Client: My target is FliT, a bacterial flagellar protein, and the site is a long surface formed by its helices.

The target sequence is: MDESIQRAERFLTAIAQRADRARIALEKDDWDAFDDAMKWKNAAFHNFRAIDYVLQAKEPDYLMTERWQQFWTQIRNSEKELSLAIENYQKNLNQTLLKLRKTKRAVSRYHSGNADSSGFIDGV

The starting minibinder is: MREARRDYRDFEEIADLQRALRARLRIIRLRGQLYRFLVRIKSSGPGSTDKDKRALARLRYEIADAAGPDVDDGDEIQIRQLAFLLERAIDR

Co-folded model of the target and the binder:
């Protein structure tokens, strides 16, 4: 097997693994791990594209095998699960923002700087 | 290239969407961090601490860094609002 094809396969596997890592990080509310996994997933995709560009010139049908379809199926599944985790995380963040907005209002009831009167206050 | 390979094209679209969503998530998280910071400085007694100065510097940097090619026009407006709220709060 060509070393370039082996590298392409490793990057395809990495895309799926890093998507799974990103999903797990969001489920644990670990933003730094999520951000890092997303960065390396994007790098794996770019590296695959570079190798694919070279391979298309030499072996244009190298991705028509059933083995390559299995790689894409694995990636599709991992990316779908990651997208669902992102949507759930956004929902949870929006709920947290609602609570923070209520807390900000309670502190702001003393009129000073960012807060208005001791009556009621909207916004800040 | 592989224009006939629909799976490849679909993953490019998914990757682009995920980068945009990651950028949006970052903005939402920064808003929460900003709100927590604003509550803390209002609740504190007089005087700014070195911890507050470092937190301010970090927030200022992260809000500015949140802009980028993955941010749509609505998210750009959100970033500018965060920057405005932060600077207004420290101008007192």
């Amino acid at each position: 097997m060509d070393e370039s094809i082996q590298r392409a396969e490793r990057f395809l596997t990495a895309i799926a693994q890093r998507a799974d890592r990103a999903r797990i990080a969001l489920e644990k509310d670990d933003w730094d791990a999520f951000d890092d996994a997303m960065k390396w997933k994007n790098a794996a995709f770019h590296n695959f594209r570079a190798i694919d560009y070279v391979l298309q010139a030499k072996e244009p049908d190298y991705l028509m095998t059933e083995r390559w379809q299995q790689f894409w199926t694995q990636i599709r599944n991992s990316e779908k699960e990651l997208s669902l985790a992102i949507e759930n995380y956004q929902k949870n963040l929006n709920q947290t923002l609602l609570k923070l907005r209520k807390t900000k209002r309670a502190v702001s009831r003393y009129h000073s700087g960012n807060a208005d009167s001791s009556g009621f206050i909207d916004g800040v | 290239m592989r224009e006939a390979r629909r799976d490849y094209r679909d993953f490019e679209e998914i990757a682009d969407l995920q980068r945009a969503l990651r950028a949006r998530l970052r903005i939402i998280r920064l808003r929460g961090q900003l709100y927590r910071f604003l509550v803390r400085i209002k609740s504190s007694g007089p005087g700014s601490t070195d911890k507050d100065k470092r937190a301010l510097a970090r927030l200022r940097y992260e809000i500015a860094d949140a802009a980028g090619p993955d941010v749509d026009d609505g998210d750009e407006i959100q970033i500018r609002q965060l920057a405005f709220l932060l600077e207004r709060a420290i101008d007192r």

Consultant: The binder lays its first helix along that surface, meeting aromatic target residues such as Trp31, Phe45 and Trp72, charged ones such as Asp35 and Arg76, and a strip made of Leu93, Leu97 and Leu100. All structures and binding changes here are computed, not measured. Each variant is built on the best design so far, the template.

Client: What verdict would you give R5V/R22M/L25F for binding the target?

Consultant: Very unfavourable; predicted binding drops sharply. In the template, binder Arg22 forms a salt bridge with target Asp35, binder Leu25 nestles against target Trp31, Tyr89 and Gln90, and binder Arg5 only grazes the target. The variant cannot be placed reliably, so its contacts are unknown. Lost charge or added bulk could be responsible, but no single mutation can be blamed.

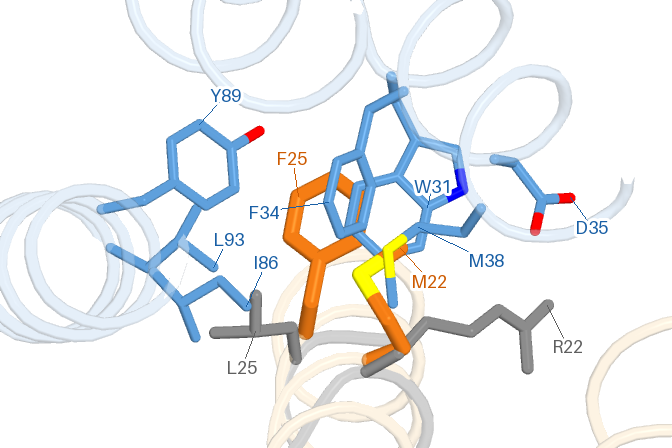
L25F and R22M laid onto the template's pose, with old side chains in gray, new ones in orange and target residues, including Trp31, Asp35 and Tyr89, in blue. Each close-up shows one of several predicted models, with close polar atoms joined by dashes; the text counts only contacts that most of the models share.

Client: Would the Y35E variant bind better or worse than the template?

Consultant: Far worse, by prediction. Binder Tyr35 rests against target Leu97, Leu100 and Lys104, and with glutamate no dependable complex emerges. Removing the ring may leave this template with too little nonpolar contact along the leucine strip.

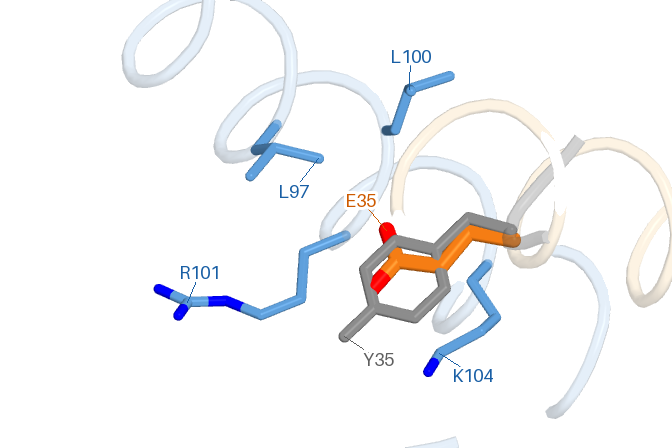
Y35E laid onto the template's pose, beside target Leu97, Leu100, Arg101 and Lys104.

Client: Would swapping the template for the G32I variant improve our hit?

Consultant: Yes, a predicted improvement. Binder Gly32, with no side chain, hardly reaches target Leu97 and Leu100. Isoleucine fits against both, as well as target Leu93 and Thr96. Although a few contacts shift elsewhere, the likely gain is from covering hydrophobic surface, and replacing glycine may also steady the helix. This variant becomes the template.

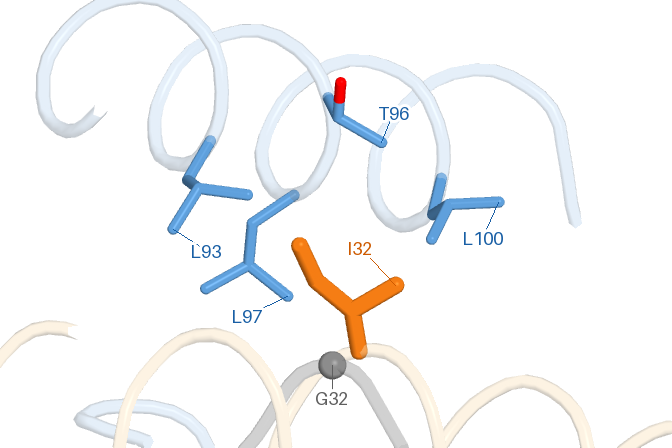
G32I with target Leu93, Thr96, Leu97 and Leu100.

Client: What happens to binding in the R22W variant?

Consultant: It is expected to stay put. Like binder Arg22, tryptophan lies against target Trp31 and Phe34. It trades the salt bridge to target Asp35 for a hydrogen bond and reaches target Met38 and Lys39, while binder Arg26 takes over the salt bridge. That may offset what is lost, but the template keeps Arg22.

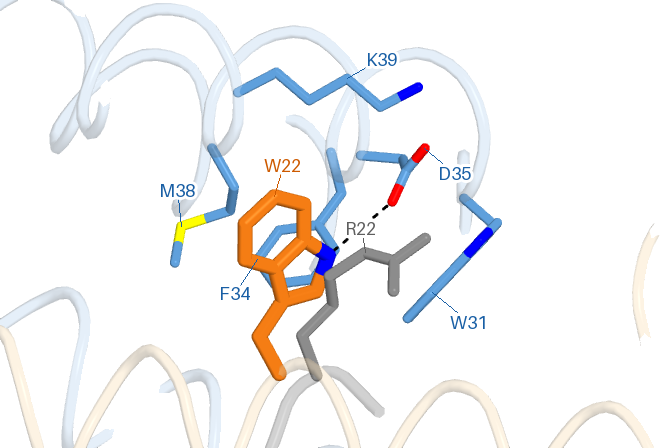
R22W with target Trp31, Phe34, Asp35, Met38 and Lys39.

Client: Does L21R/R31E/Y35E make this a weaker binder?

Consultant: No, a stronger one in the predictions. Binder Arg21 keeps leucine's contact with target Ile86, adding a hydrogen bond to target Ser83 and a salt bridge to target Glu87. Binder Glu31 stays against target Leu97, as the arginine does, and pairs with target Arg101. Binder Glu35 gives up tyrosine's contacts with target Leu100 and Arg101 to pair with target Lys104. Each new charge meets its opposite, a plausible source of the gain, and all three mutations enter the template.

Client: How does that square with Y35E alone?

Consultant: Its surroundings differ. Binder Ile32 now covers the leucine strip, perhaps making the ring dispensable, or the other mutations may outweigh a cost. Their separate shares are unknown.

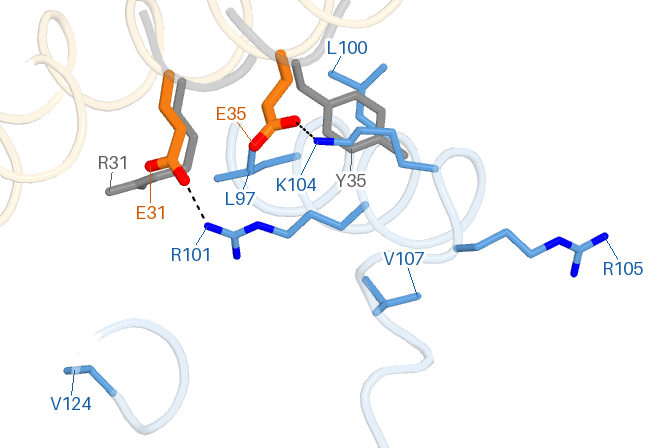
Y35E and R31E with target residues including Leu97, Leu100, Arg101 and Lys104.

Client: Might the R22T/R24Y/L25V variant bind more poorly?

Consultant: Yes, poorer binding is expected. Binder Thr22 touches target Trp31 and Phe34 but lacks arginine's salt bridge to target Asp35. Binder Val25, shorter than leucine, loses target Phe34 and Ile86. Binder Tyr24 sits more firmly against target Gln90 than arginine does. The shortened side chains seem the likelier cause, though neither is isolated here.

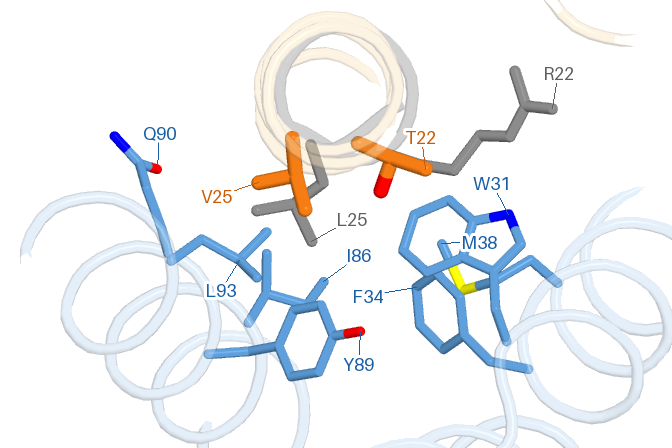
L25V and R22T with target residues including Trp31, Phe34, Ile86 and Tyr89.

Client: What is your verdict on Q18S?

Consultant: Unfavourable; computed binding goes down. Binder Gln18, in the middle of the interface, hydrogen-bonds to target Glu79 and Ser83. Serine bonds to target Lys41 instead and is probably too short to span the original partners. Farther away, binder Arg5 loses its salt bridge to target Asp52.

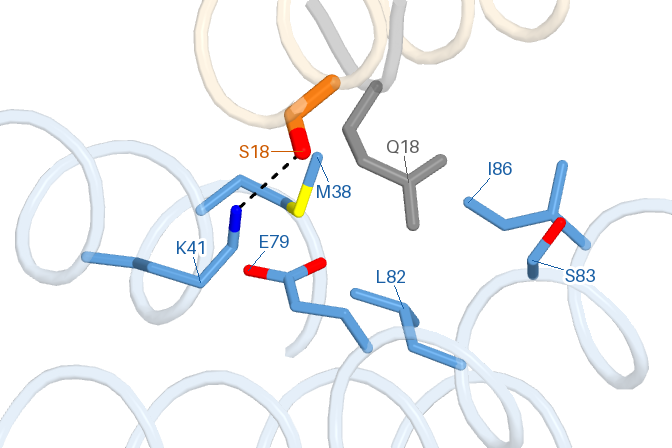
Q18S with target residues including Lys41, Glu79 and Ser83.

Client: Would R29F bind better or worse than the template?

Consultant: Neither; it is predicted to be about the same. Binder Arg29 lies along target Trp31, Tyr89 and Leu93 and hydrogen-bonds to that tyrosine. Phenylalanine retains only the tryptophan contact, while binder Leu25 picks up target Leu93 and leaves target Ile86. The hydrogen bond appears dispensable, but the template stays as it is.

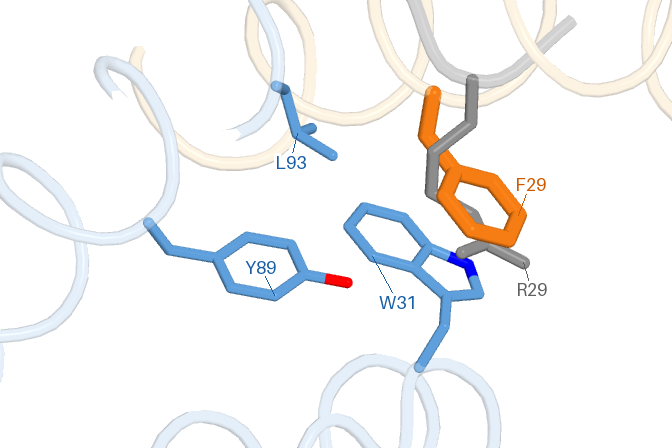
R29F with target Trp31, Tyr89 and Leu93.

Client: Would moving to the S43R variant improve our hit?

Consultant: No, it is modelled as a lateral change. Binder position 43 lies at the far end of the first helix, where neither serine nor arginine holds a lasting contact with the target.

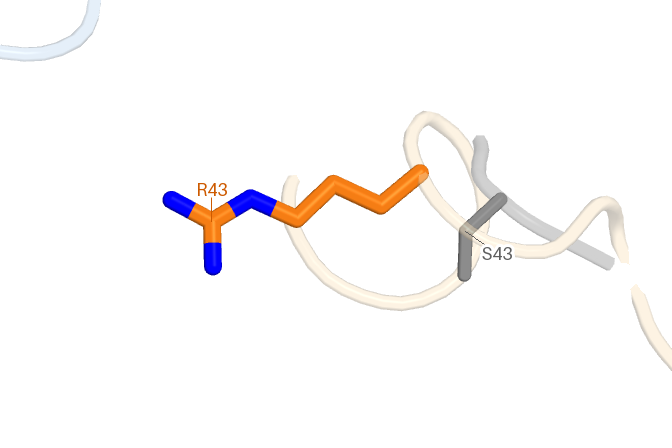
S43R, with no target residue near enough to draw.

Client: What happens to binding with E12Q?

Consultant: It is predicted to hold steady. Binder Glu12 leans on target Phe45 and forms a salt bridge with target Arg49; glutamine keeps only the ring contact. This ion pair may be worth little, as is common where water competes for the charges.

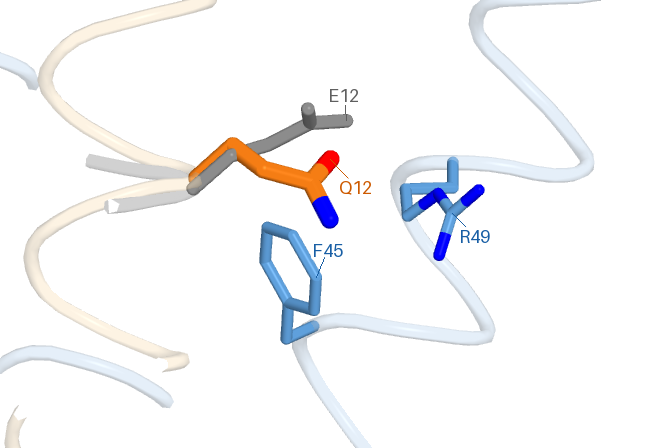
E12Q with target Phe45 and Arg49.

Client: Does F11N weaken the binder?

Consultant: No, computed binding is essentially unchanged. Binder Phe11 sits among target Phe45, Trp72 and Ile75. Asparagine still meets both rings but loses the isoleucine. Putting a small polar residue among hydrophobic ones often has a cost, and the contacts don't explain why none appears.

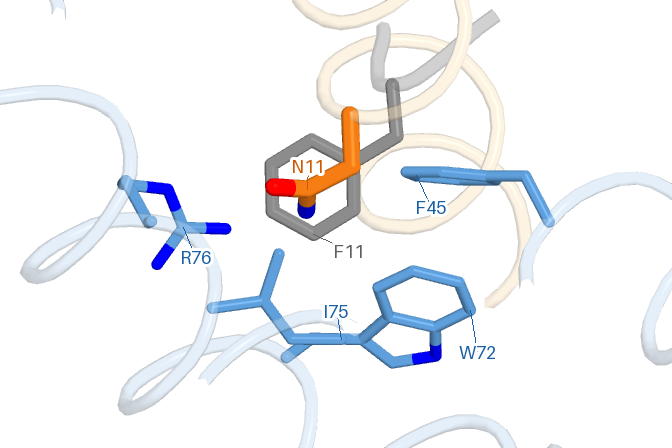
F11N with target Phe45, Trp72, Ile75 and Arg76.

Client: Might the F84K variant bind more poorly?

Consultant: No; similar binding is expected. Binder position 84 is on the third helix, and neither phenylalanine nor lysine engages the target consistently from there.

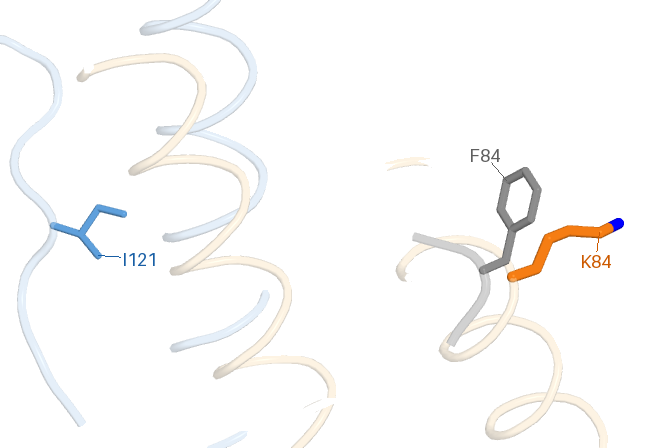
F84K with target Ile121.

Client: How would you judge F11Y?

Consultant: Neutral; predicted binding is flat. Tyrosine preserves binder Phe11's contacts with target Phe45, Trp72 and Ile75, reaches target Ile15 and hydrogen-bonds to target Glu79. With asparagine also tolerated, this position seems fairly insensitive to gaining or losing contacts. The template keeps phenylalanine.

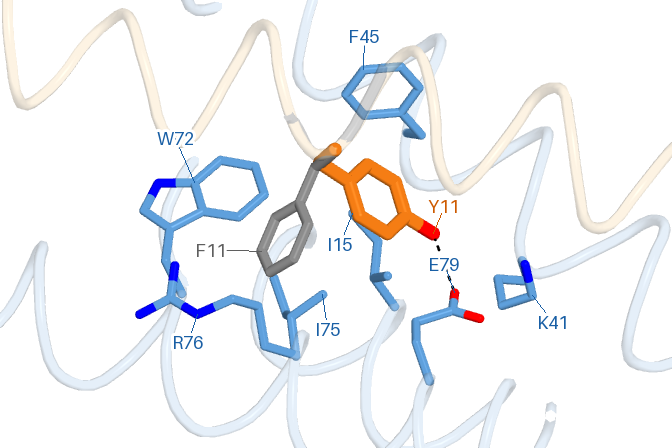
F11Y with target residues including Ile15, Phe45, Trp72 and Glu79.

Client: Would the R5H variant bind better or worse than the template?

Consultant: About the same, as modelled. In the template, binder Arg5 pairs with target Asp52 and rests on target Gln56, whereas histidine merely brushes that glutamine. A salt bridge at this edge of the interface apparently adds little.

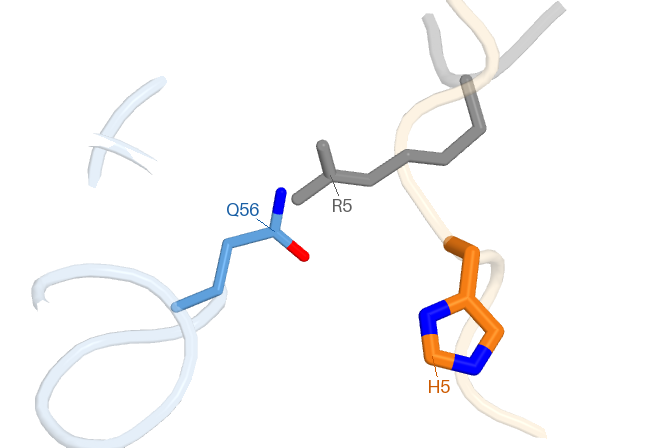
R5H near target Gln56, with the template laid onto the variant's pose.

Client: Would swapping the template for L25M improve our hit?

Consultant: No, it is a predicted setback. Binder Leu25 is surrounded by target Trp31, Phe34, Ile86, Tyr89 and Gln90. Methionine keeps them all and adds target Leu93, so its own contacts don't explain the drop. Elsewhere, binder Ile14, Arg21 and Ile28 lose contact with target Glu79, Ser83 and Gln90, respectively. Leucine's branched shape may seat the helix better than a longer, more flexible chain.

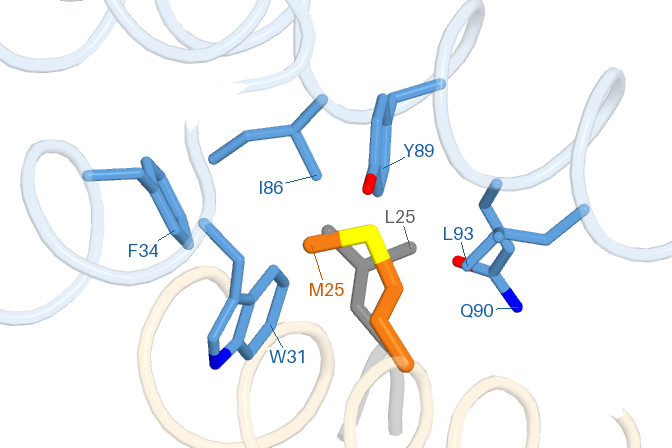
L25M with target Trp31, Phe34, Ile86, Tyr89, Gln90 and Leu93.

Client: What happens to binding in the R36K variant?

Consultant: It is expected to stay level. Binder Arg36 lies against target Leu100, and lysine does likewise, presumably because both offer a long aliphatic stem.

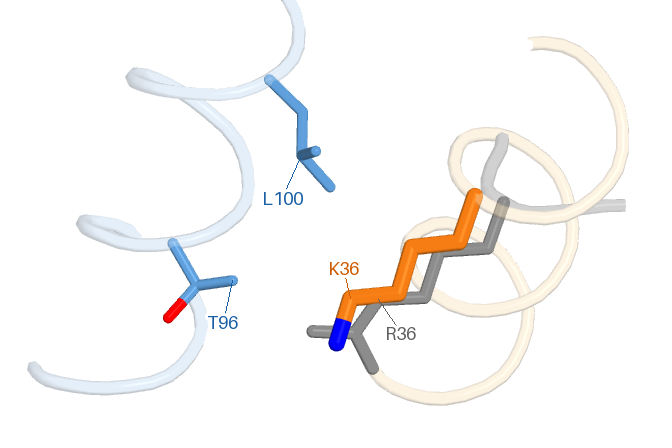
R36K with target Thr96 and Leu100.

Client: Does R19M make this a weaker binder?

Consultant: No, modelled binding is about unchanged. Binder Arg19 hydrogen-bonds to target Asn42, while methionine settles against that residue and target Met38. The new packing may make up for the bond, or neither may matter much.

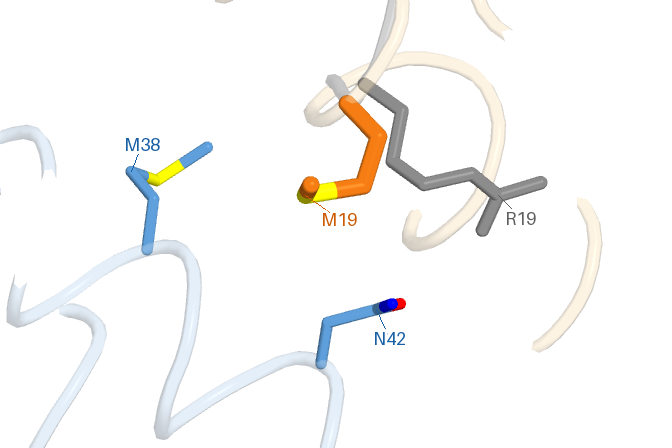
R19M with target Met38 and Asn42.

Client: Might R22L be expected to bind more poorly?

Consultant: Yes, the prediction is poorer binding. Leucine keeps binder Arg22's contacts with target Phe34 and Met38 but cannot pair with target Asp35. Binder Leu25 also slips off target Phe34 and Ile86, and binder Arg21 loses its bond to target Ser83. Since the tolerated tryptophan variant still engages the aspartate, a polar partner for it seems to matter. The losing variants with threonine or methionine here fit that reading too.

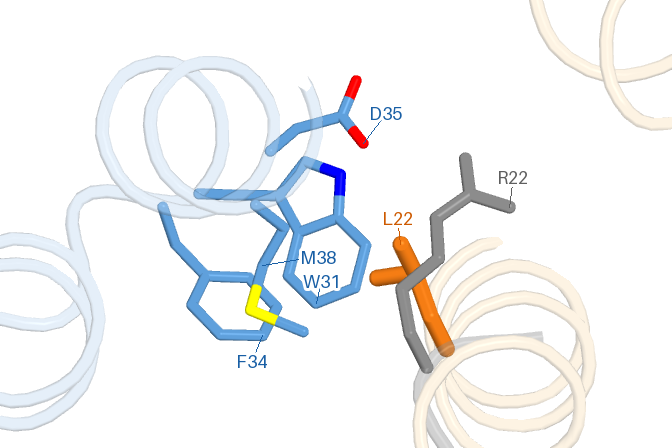
R22L with target Trp31, Phe34, Asp35 and Met38.

Client: What verdict would you give R21Y?

Consultant: Unfavourable; predicted binding falls. Tyrosine touches target Ile86, as binder Arg21 does, but forfeits the hydrogen bond to target Ser83 and the salt bridge to target Glu87. This suggests that arginine's charged tip contributes beyond the packing of its stem.

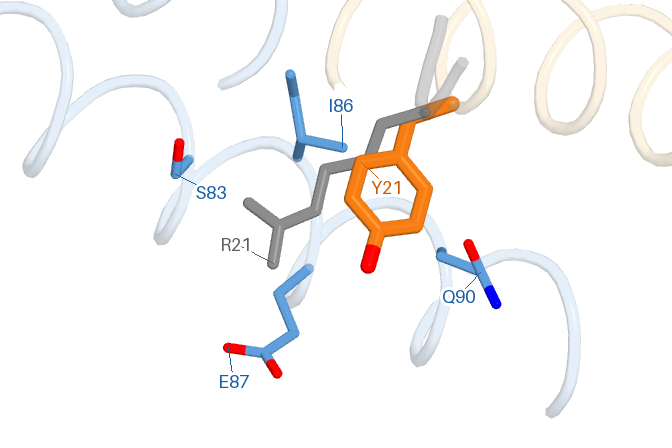
R21Y with target Ser83, Ile86, Glu87 and Gln90.

Client: Which design comes out best overall?

Consultant: The one carrying L21R/R31E/G32I/Y35E. It is predicted to bind far better than the starting design, and its interface is modelled with confidence.

Its sequence is: MREARRDYRDFEEIADLQRARRARLRIIRLEIQLERFLVRIKSSGPGSTDKDKRALARLRYEIADAAGPDVDDGDEIQIRQLAFLLERAIDR

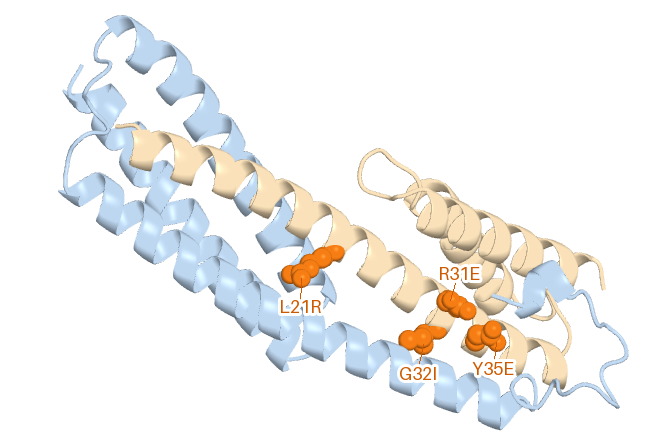
The whole final complex, with the target in pale blue, the binder in pale orange and the side chains changed by L21R/R31E/G32I/Y35E as orange spheres.

Client: So what does this target want from a binder?

Consultant: The predictions favour a long helix with well-fitted hydrophobic side chains flanked by matching polar ones. At the centre, they favour binder Leu25 among target Trp31, Phe34 and Ile86, binder Gln18 reaching target Glu79 and Ser83, and binder Arg21 facing target Ser83 and Glu87. Binder position 22 does best with a side chain that both packs and bonds to target Asp35, as arginine and tryptophan do.

Farther along, they favour binder Ile32 on the target's leucine strip, the only gain traced to a single mutation. Binder Glu31 and Glu35 complement target Arg101 and Lys104, but are supported only in combination with binder Arg21 and Ile32.

Binder positions 5, 11, 12, 19, 29, 36, 43 and 84 accept the mutations tried without a predicted gain or loss. The predictions argue against shortening binder Gln18 to serine, replacing binder Arg21 with tyrosine, leaving target Asp35 without a partner, reshaping binder Leu25, or trading binder Tyr35 for glutamate with no supporting changes nearby.